Side chain substitutions in a minibinder against a pentatricopeptide repeat protein

The target is a pentatricopeptide repeat-containing protein from the flowering plants (Mesangiospermae), possibly a single domain of it. The site is a largely helical surface toward its C-terminal end, and the binder is a 70-residue miniprotein that meets it with two helices.

Target sequence: MLKHWMYFGKCKWWGIEPDEISIVSVLPACAQLGSLELGEWIHMYCDKNHLLRRTVICNALIEMYIKCGCINQASQLFDQMVKRDVVSWSTMIGGLANHGKAHKAINLFHEMQRWNCSFYVA

Starting binder: NNNGDGGDDAEDARRIFILLNKLKAAIAIAAALAREIERSGGGASAEVYSNLEYFLSEIRRLIAMIEALL

Folding the sequences together gives this model.
Amino acid sequence: MLKHWMYFGKCKWWGIEPDEISIVSVLPACAQLGSLELGEWIHMYCDKNHLLRRTVICNALIEMYIKCGCINQASQLFDQMVKRDVVSWSTMIGGLANHGKAHKAINLFHEMQRWNCSFYVA
Amino acid sequence: NNNGDGGDDAEDARRIFILLNKLKAAIAIAAALAREIERSGGGASAEVYSNLEYFLSEIRRLIAMIEALL
Repeated sequence: MLKHWMYFGKCKWWGIEPDEISIVSVLPACAQLGSLELGEWIHMYCDKNHLLRRTVICNALIEMYIKCGCINQASQLFDQMVKRDVVSWSTMIGGLANHGKAHKAINLFHEMQRWNCSFYVA
Repeated sequence: NNNGDGGDDAEDARRIFILLNKLKAAIAIAAALAREIERSGGGASAEVYSNLEYFLSEIRRLIAMIEALL
């Protein structure tokens, strides 16, 4: 997998590094097509290139995992985020609720309310 | 916020965006609780009913806040 990723990455991108907009645009398609393998490849690429500190990329990956039915992987990524925004919270809460984890979703909603109060006061 | 025209519109748009995301989360939870009540045939715990009432109230509050910014 790692060997093929490096080979395909160089050929596919022709020396052009994928940017945030390109990555965020592709991940919804991965979810809609049910291509978890491509989504996981993109996740590994983002990890290796230090893009997981970017909130927008993490949000897109979380949504992709949720839509593919991978709620535990989405939750792990959410827990590891350096910085969360309201999209991070709403996406994860919705994913938990829609996958039958209502108690976890409620707890996370209350955490979001506490986070929001701290953020808005500033 | 300190900008006369464009700043006020941009700040309102940002506030609406945040509120819409909170609304989406609250609706998802309320729907999950409603499904639990239906699945249980009305035998869900008092906590489930209390939480549903809370999130329905939160939904109404969030809608009112959004409408005030329109």

The site runs from target V86 to Y120, mixing nonpolar residues such as I93, I106 and F109 with polar ones such as S90 and Q113. The binder's first helix supplies most of the starting contacts, and its second lies against I106, F109, H110 and Q113. Every structure here, and every gain, loss or lack of change, is a computed estimate rather than a measurement.

What happens when the starting binder receives A25K/L33F? The predicted effect is strongly negative, and the starting design stays. Binder A25 sits against target S90, I93 and F109, and L33 against I106, but the variant has no reliable pose. A long, charged lysine may not fit where a methyl group does, and phenylalanine may crowd I106. Either could be responsible.

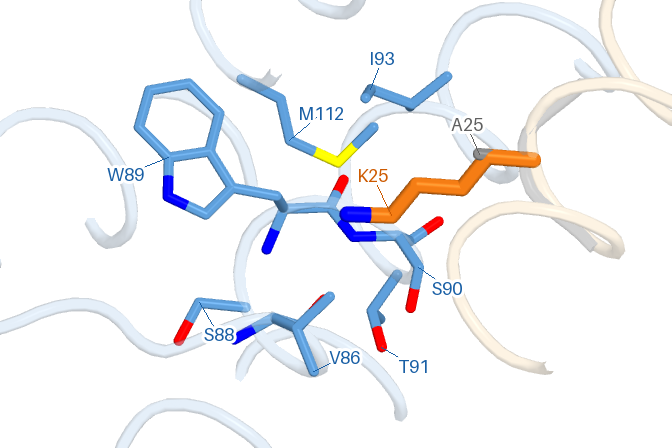
A25K laid onto the earlier pose near target S90, I93 and M112, with the old side chain gray, the new one orange and target residues blue. Each close-up shows one of several predicted models, with close polar atoms joined by dashes; the text follows the consensus of the predictions, so the two can differ.

How does R14V/N21H fare? Predicted binding is improved, and the pair is carried forward. Binder position 14 has no consistent target contact as either residue. H21 keeps the asparagine's contacts with target V86 and S90, including a hydrogen bond to S90, and also reaches V87. A ring that can both pack and hydrogen bond plausibly suits this mixed patch, though the gain cannot be assigned to it alone.

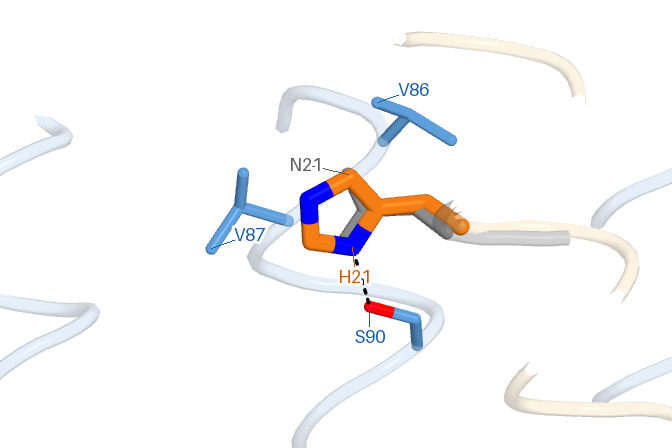
N21H beside target V86, V87 and S90.

What does F55Q do to this new design? It sharply reduces predicted binding and is discarded. F55, on the binder's second helix, rests on target I106 and F109, whereas with glutamine no dependable pose emerges. A polar amide is probably a poor replacement for an aromatic ring on so nonpolar a surface.

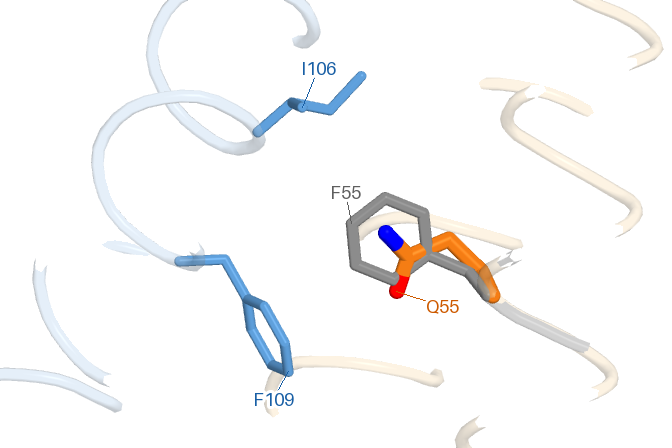
F55Q laid onto the earlier pose, with target I106 and F109.

What follows from K22Y? The predicted effect is strongly positive, making this the best design so far. Binder K22 touches only target M112 at this stage. Tyrosine spreads across V86, F109, M112, Q113 and Y120 and forms a hydrogen bond to the M112 backbone. The ring appears to fill space that lysine leaves unused, which seems to outweigh the loss of a hydrogen bond between binder E58 and target Q113.

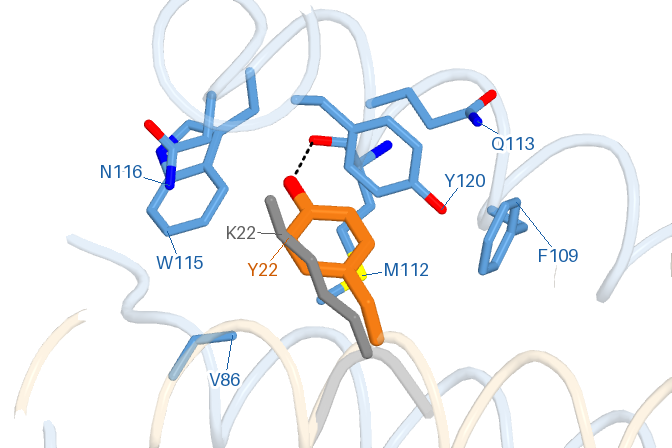
K22Y among target V86, F109, M112, Q113 and Y120.

The next step is H21K/I29L; how does it compare? Predicted binding is greatly reduced, so neither substitution is kept. Binder K21 loses target V87 and now hydrogen bonds to S90 through its own backbone, while binder F17 loses V86. L29 meets the same target residues as isoleucine does: I93, A105, I106 and F109. The contacts point toward position 21, but a poorer fit of leucine's differently branched shape cannot be excluded.

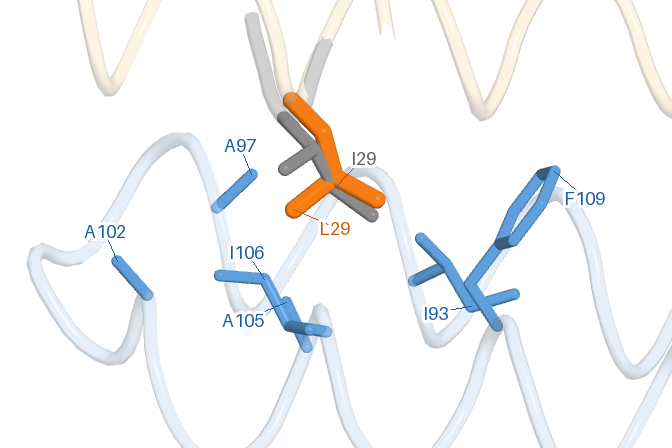
I29L with target I93, A105, I106 and F109.

What is the result of F55A? Predicted binding falls steeply, and binder F55 stays. Alanine makes no lasting contact with the target, giving up the packing on I106 and F109. Binder L33 also shifts from target I106 to A102, and a regained hydrogen bond from binder E58 to Q113 does not compensate. Since alanine adds no polar group, lost packing is the likely problem here and may explain the glutamine result too.

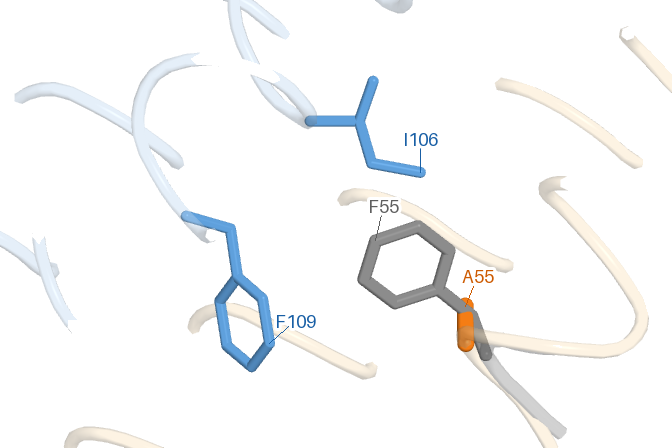
F55A opposite target I106 and F109.

Where does R15K/F17H leave the design? Predicted binding is essentially unchanged, and the pair is not adopted. Binder K15 lies against target F119 just as arginine does, preserving a long, positively charged side chain. H17 only grazes V86 and V87, where phenylalanine packs against both. This suggests some tolerance for looser contact at position 17, at least in this pairing.

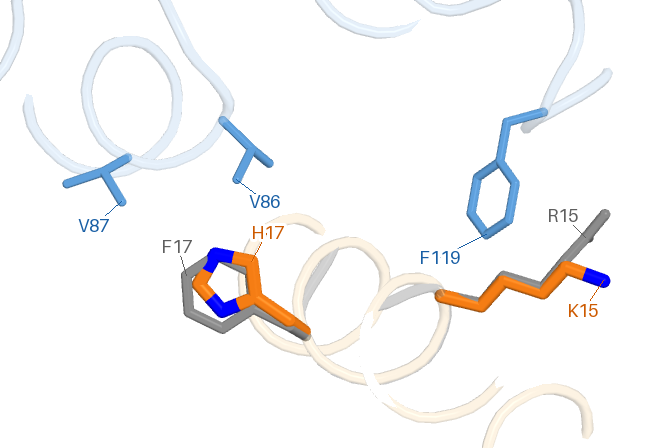
R15K/F17H with target V86, V87 and F119.

What difference does L19Q make? There is little change in predicted binding, so leucine remains. Binder L19 packs against target F119, while glutamine loses that contact and merely brushes Y120. This particular nonpolar contact apparently contributes little.

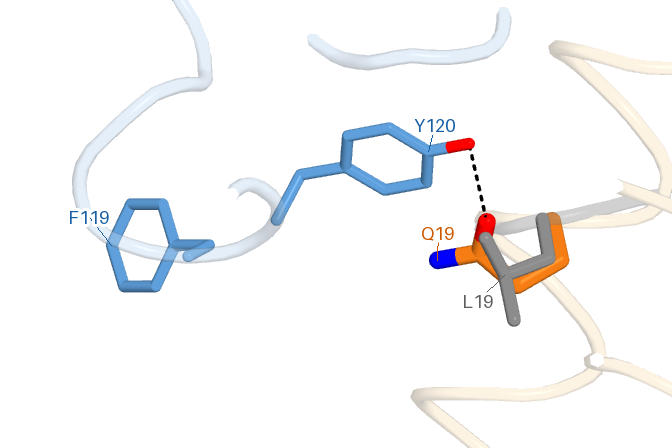
L19Q near target F119 and Y120.

How about L19I/I29V? The predicted effect is about neutral, and the best design so far stands. Binder I19 retains target F119. The shorter V29 keeps A105 and I106 but no longer reaches I93 or F109, while binder Y22 and M65 gain contact with F119. These changes may offset each other, or a slightly smaller branched residue may simply suffice at 29.

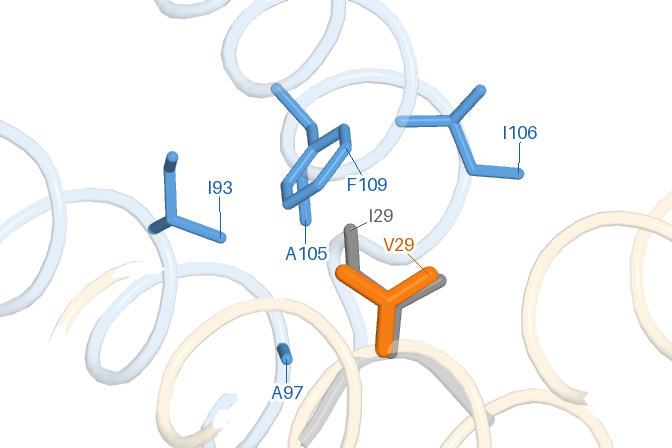
I29V with target I93, A105, I106 and F109.

What comes of I18Q? Predicted binding holds roughly steady, and the substitution is set aside. Binder Q18 packs on target V86 and F119, as isoleucine does. Its methylene groups can presumably supply that contact, so the position need not be strictly hydrophobic.

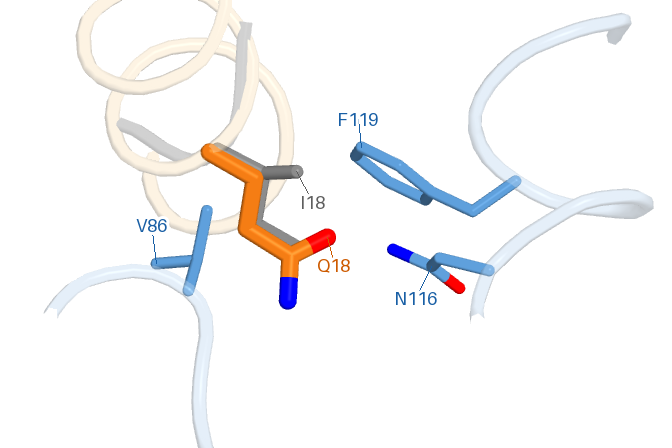
I18Q near target V86, N116 and F119.

What is the effect of L20R? The predicted effect is positive, and arginine joins the best design so far. Neither residue at binder position 20 holds a steady contact with the target, so the contacts do not explain the gain. Arginine might suit an exposed helical position or alter the charge balance favorably, but that is conjecture.

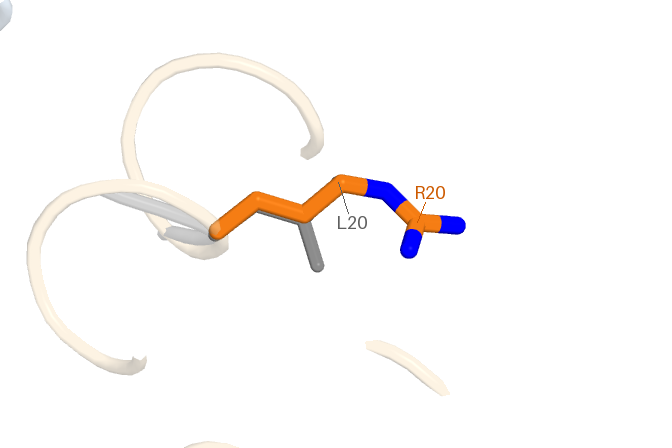
L20R, with no target residue close enough to be drawn.

How does the design respond to F55M? Predicted binding is much reduced, and phenylalanine is retained. The binder's ring packs on target I106 and F109, but the methionine variant cannot be placed with confidence. Methionine is sizable and nonpolar, so hydrophobicity alone seems insufficient. Taken with glutamine and alanine, it suggests a need for the broad, rigid shape of the ring.

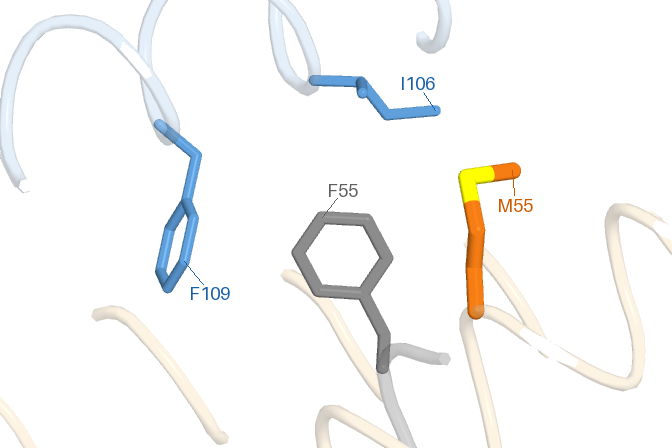
F55M laid onto the earlier pose, with target I106 and F109.

What does Y22K bring? The predicted effect is strongly negative, so tyrosine stays. Binder K22 touches just target M112 and N116, losing V86, F109, Q113, Y120 and the hydrogen bond to the M112 backbone. Binder R15 and L19 also lose F119, and E58 loses a hydrogen bond it has by now formed with Y120. The reversal agrees with the earlier K22Y step and suggests that tyrosine helps seat neighboring contacts as well.

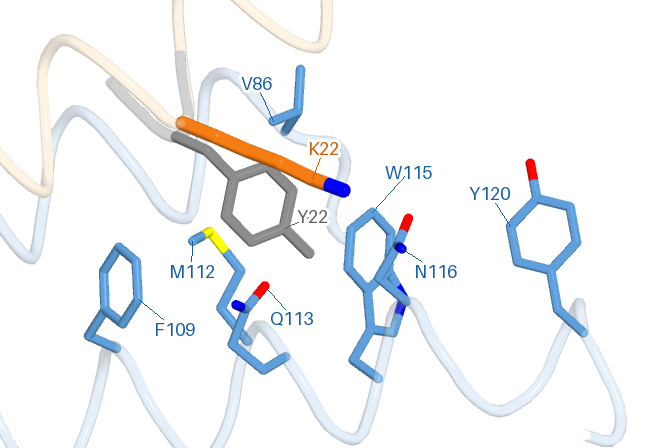
Y22K among target V86, F109, M112, N116 and Y120.

How does F17M/Y54N turn out? Predicted binding is reduced, and both are dropped. Binder M17 only skims target V86 and loses V87, N54 gives up the tyrosine's contact with H110, and binder Y22 loses V86. Because looser packing at 17 is tolerated in R15K/F17H, position 54 is a reasonable suspect, but this step does not separate the two.

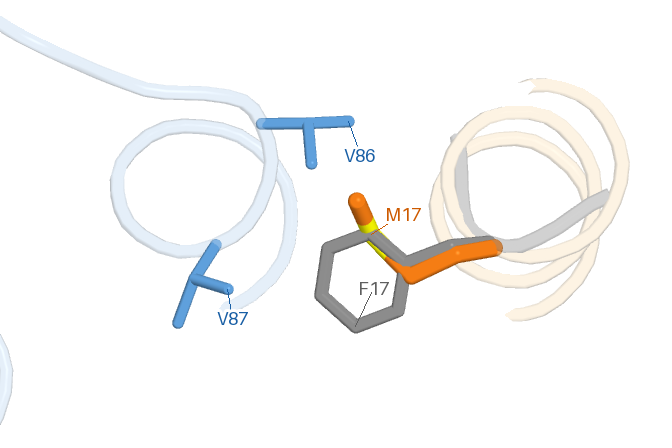
F17M beside target V86 and V87.

What happens with A26R? There is a large drop in predicted binding, and alanine is kept. Binder A26 lies directly against target F109, and the arginine variant yields no trustworthy pose. A long, charged side chain probably has no room where the helix comes so close to the target's ring.

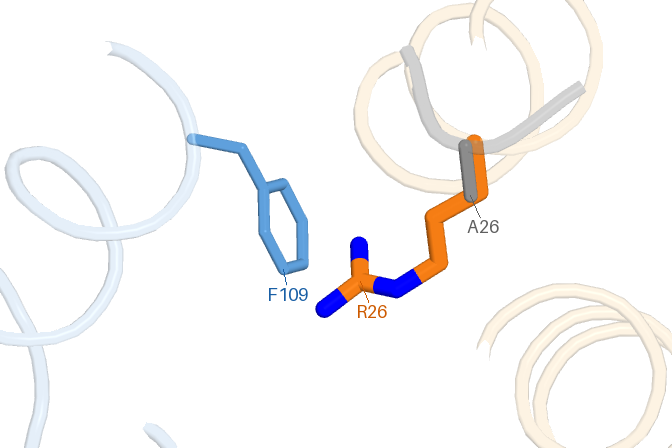
A26R laid onto the earlier pose beside target F109.

What does Y22F/A28Y do? Its predicted effect is negative, and the pair is not kept. Binder F22 still packs on target F109, M112, Q113 and Y120, but it loses V86 and, lacking a hydroxyl, the hydrogen bond to the M112 backbone. Binder A28 has only glancing contact with G94 and A97, whereas Y28 presses on G94 and N98. The missing hydroxyl, the added bulk or both could account for the decline.

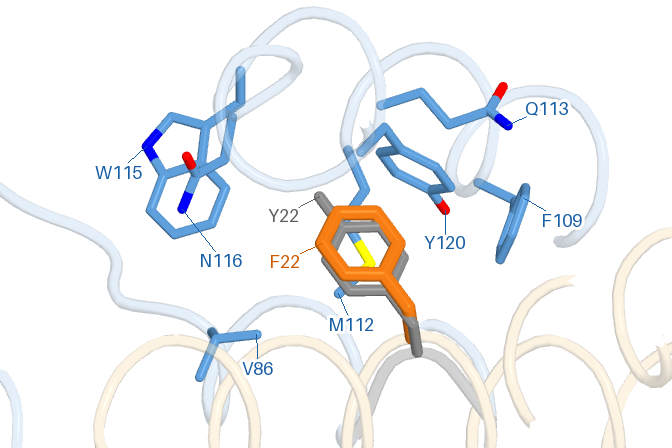
Y22F among target V86, F109, M112, Q113 and Y120.

The best design overall carries R14V/L20R/N21H/K22Y. Its predicted binding is greatly improved over the start, and its interface is modelled with confidence.

Final binder: NNNGDGGDDAEDAVRIFILRHYLKAAIAIAAALAREIERSGGGASAEVYSNLEYFLSEIRRLIAMIEALL

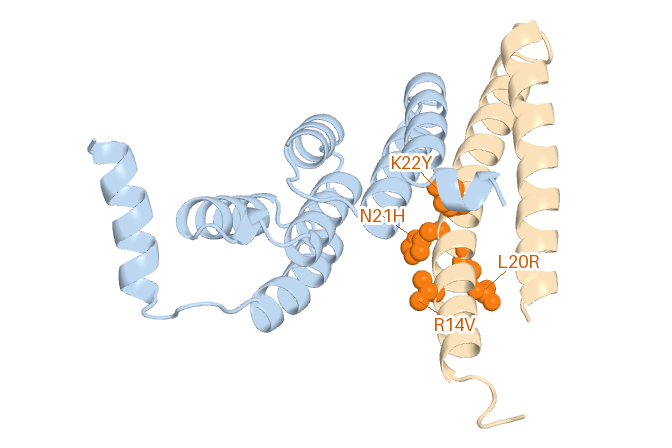
The final complex, with the target pale blue, the binder pale orange and the side chains that differ from the start as orange spheres.

For this target, the predictions favor two aromatic anchors on the binder. Tyrosine at 22 packs among target V86, F109, M112, Q113 and Y120 and hydrogen bonds to the M112 backbone. Phenylalanine at 55 covers target I106 and F109. Lysine at 22, and glutamine, alanine or methionine at 55, are substitutions to avoid.

Around these anchors, the predictions favor a small residue at binder 26, against target F109, and probably at 25, with long, charged side chains kept out of both. Evidence from paired substitutions more tentatively supports histidine at 21 beside target S90 and V87, isoleucine or valine at 29 and leucine at 33 against I106, tyrosine at 54 against H110, and alanine at 28. Binder positions 15, 17, 18 and 19, near target V86, V87 and F119, appear more forgiving, and arginine is preferred to leucine at 20 for reasons the contacts do not reveal.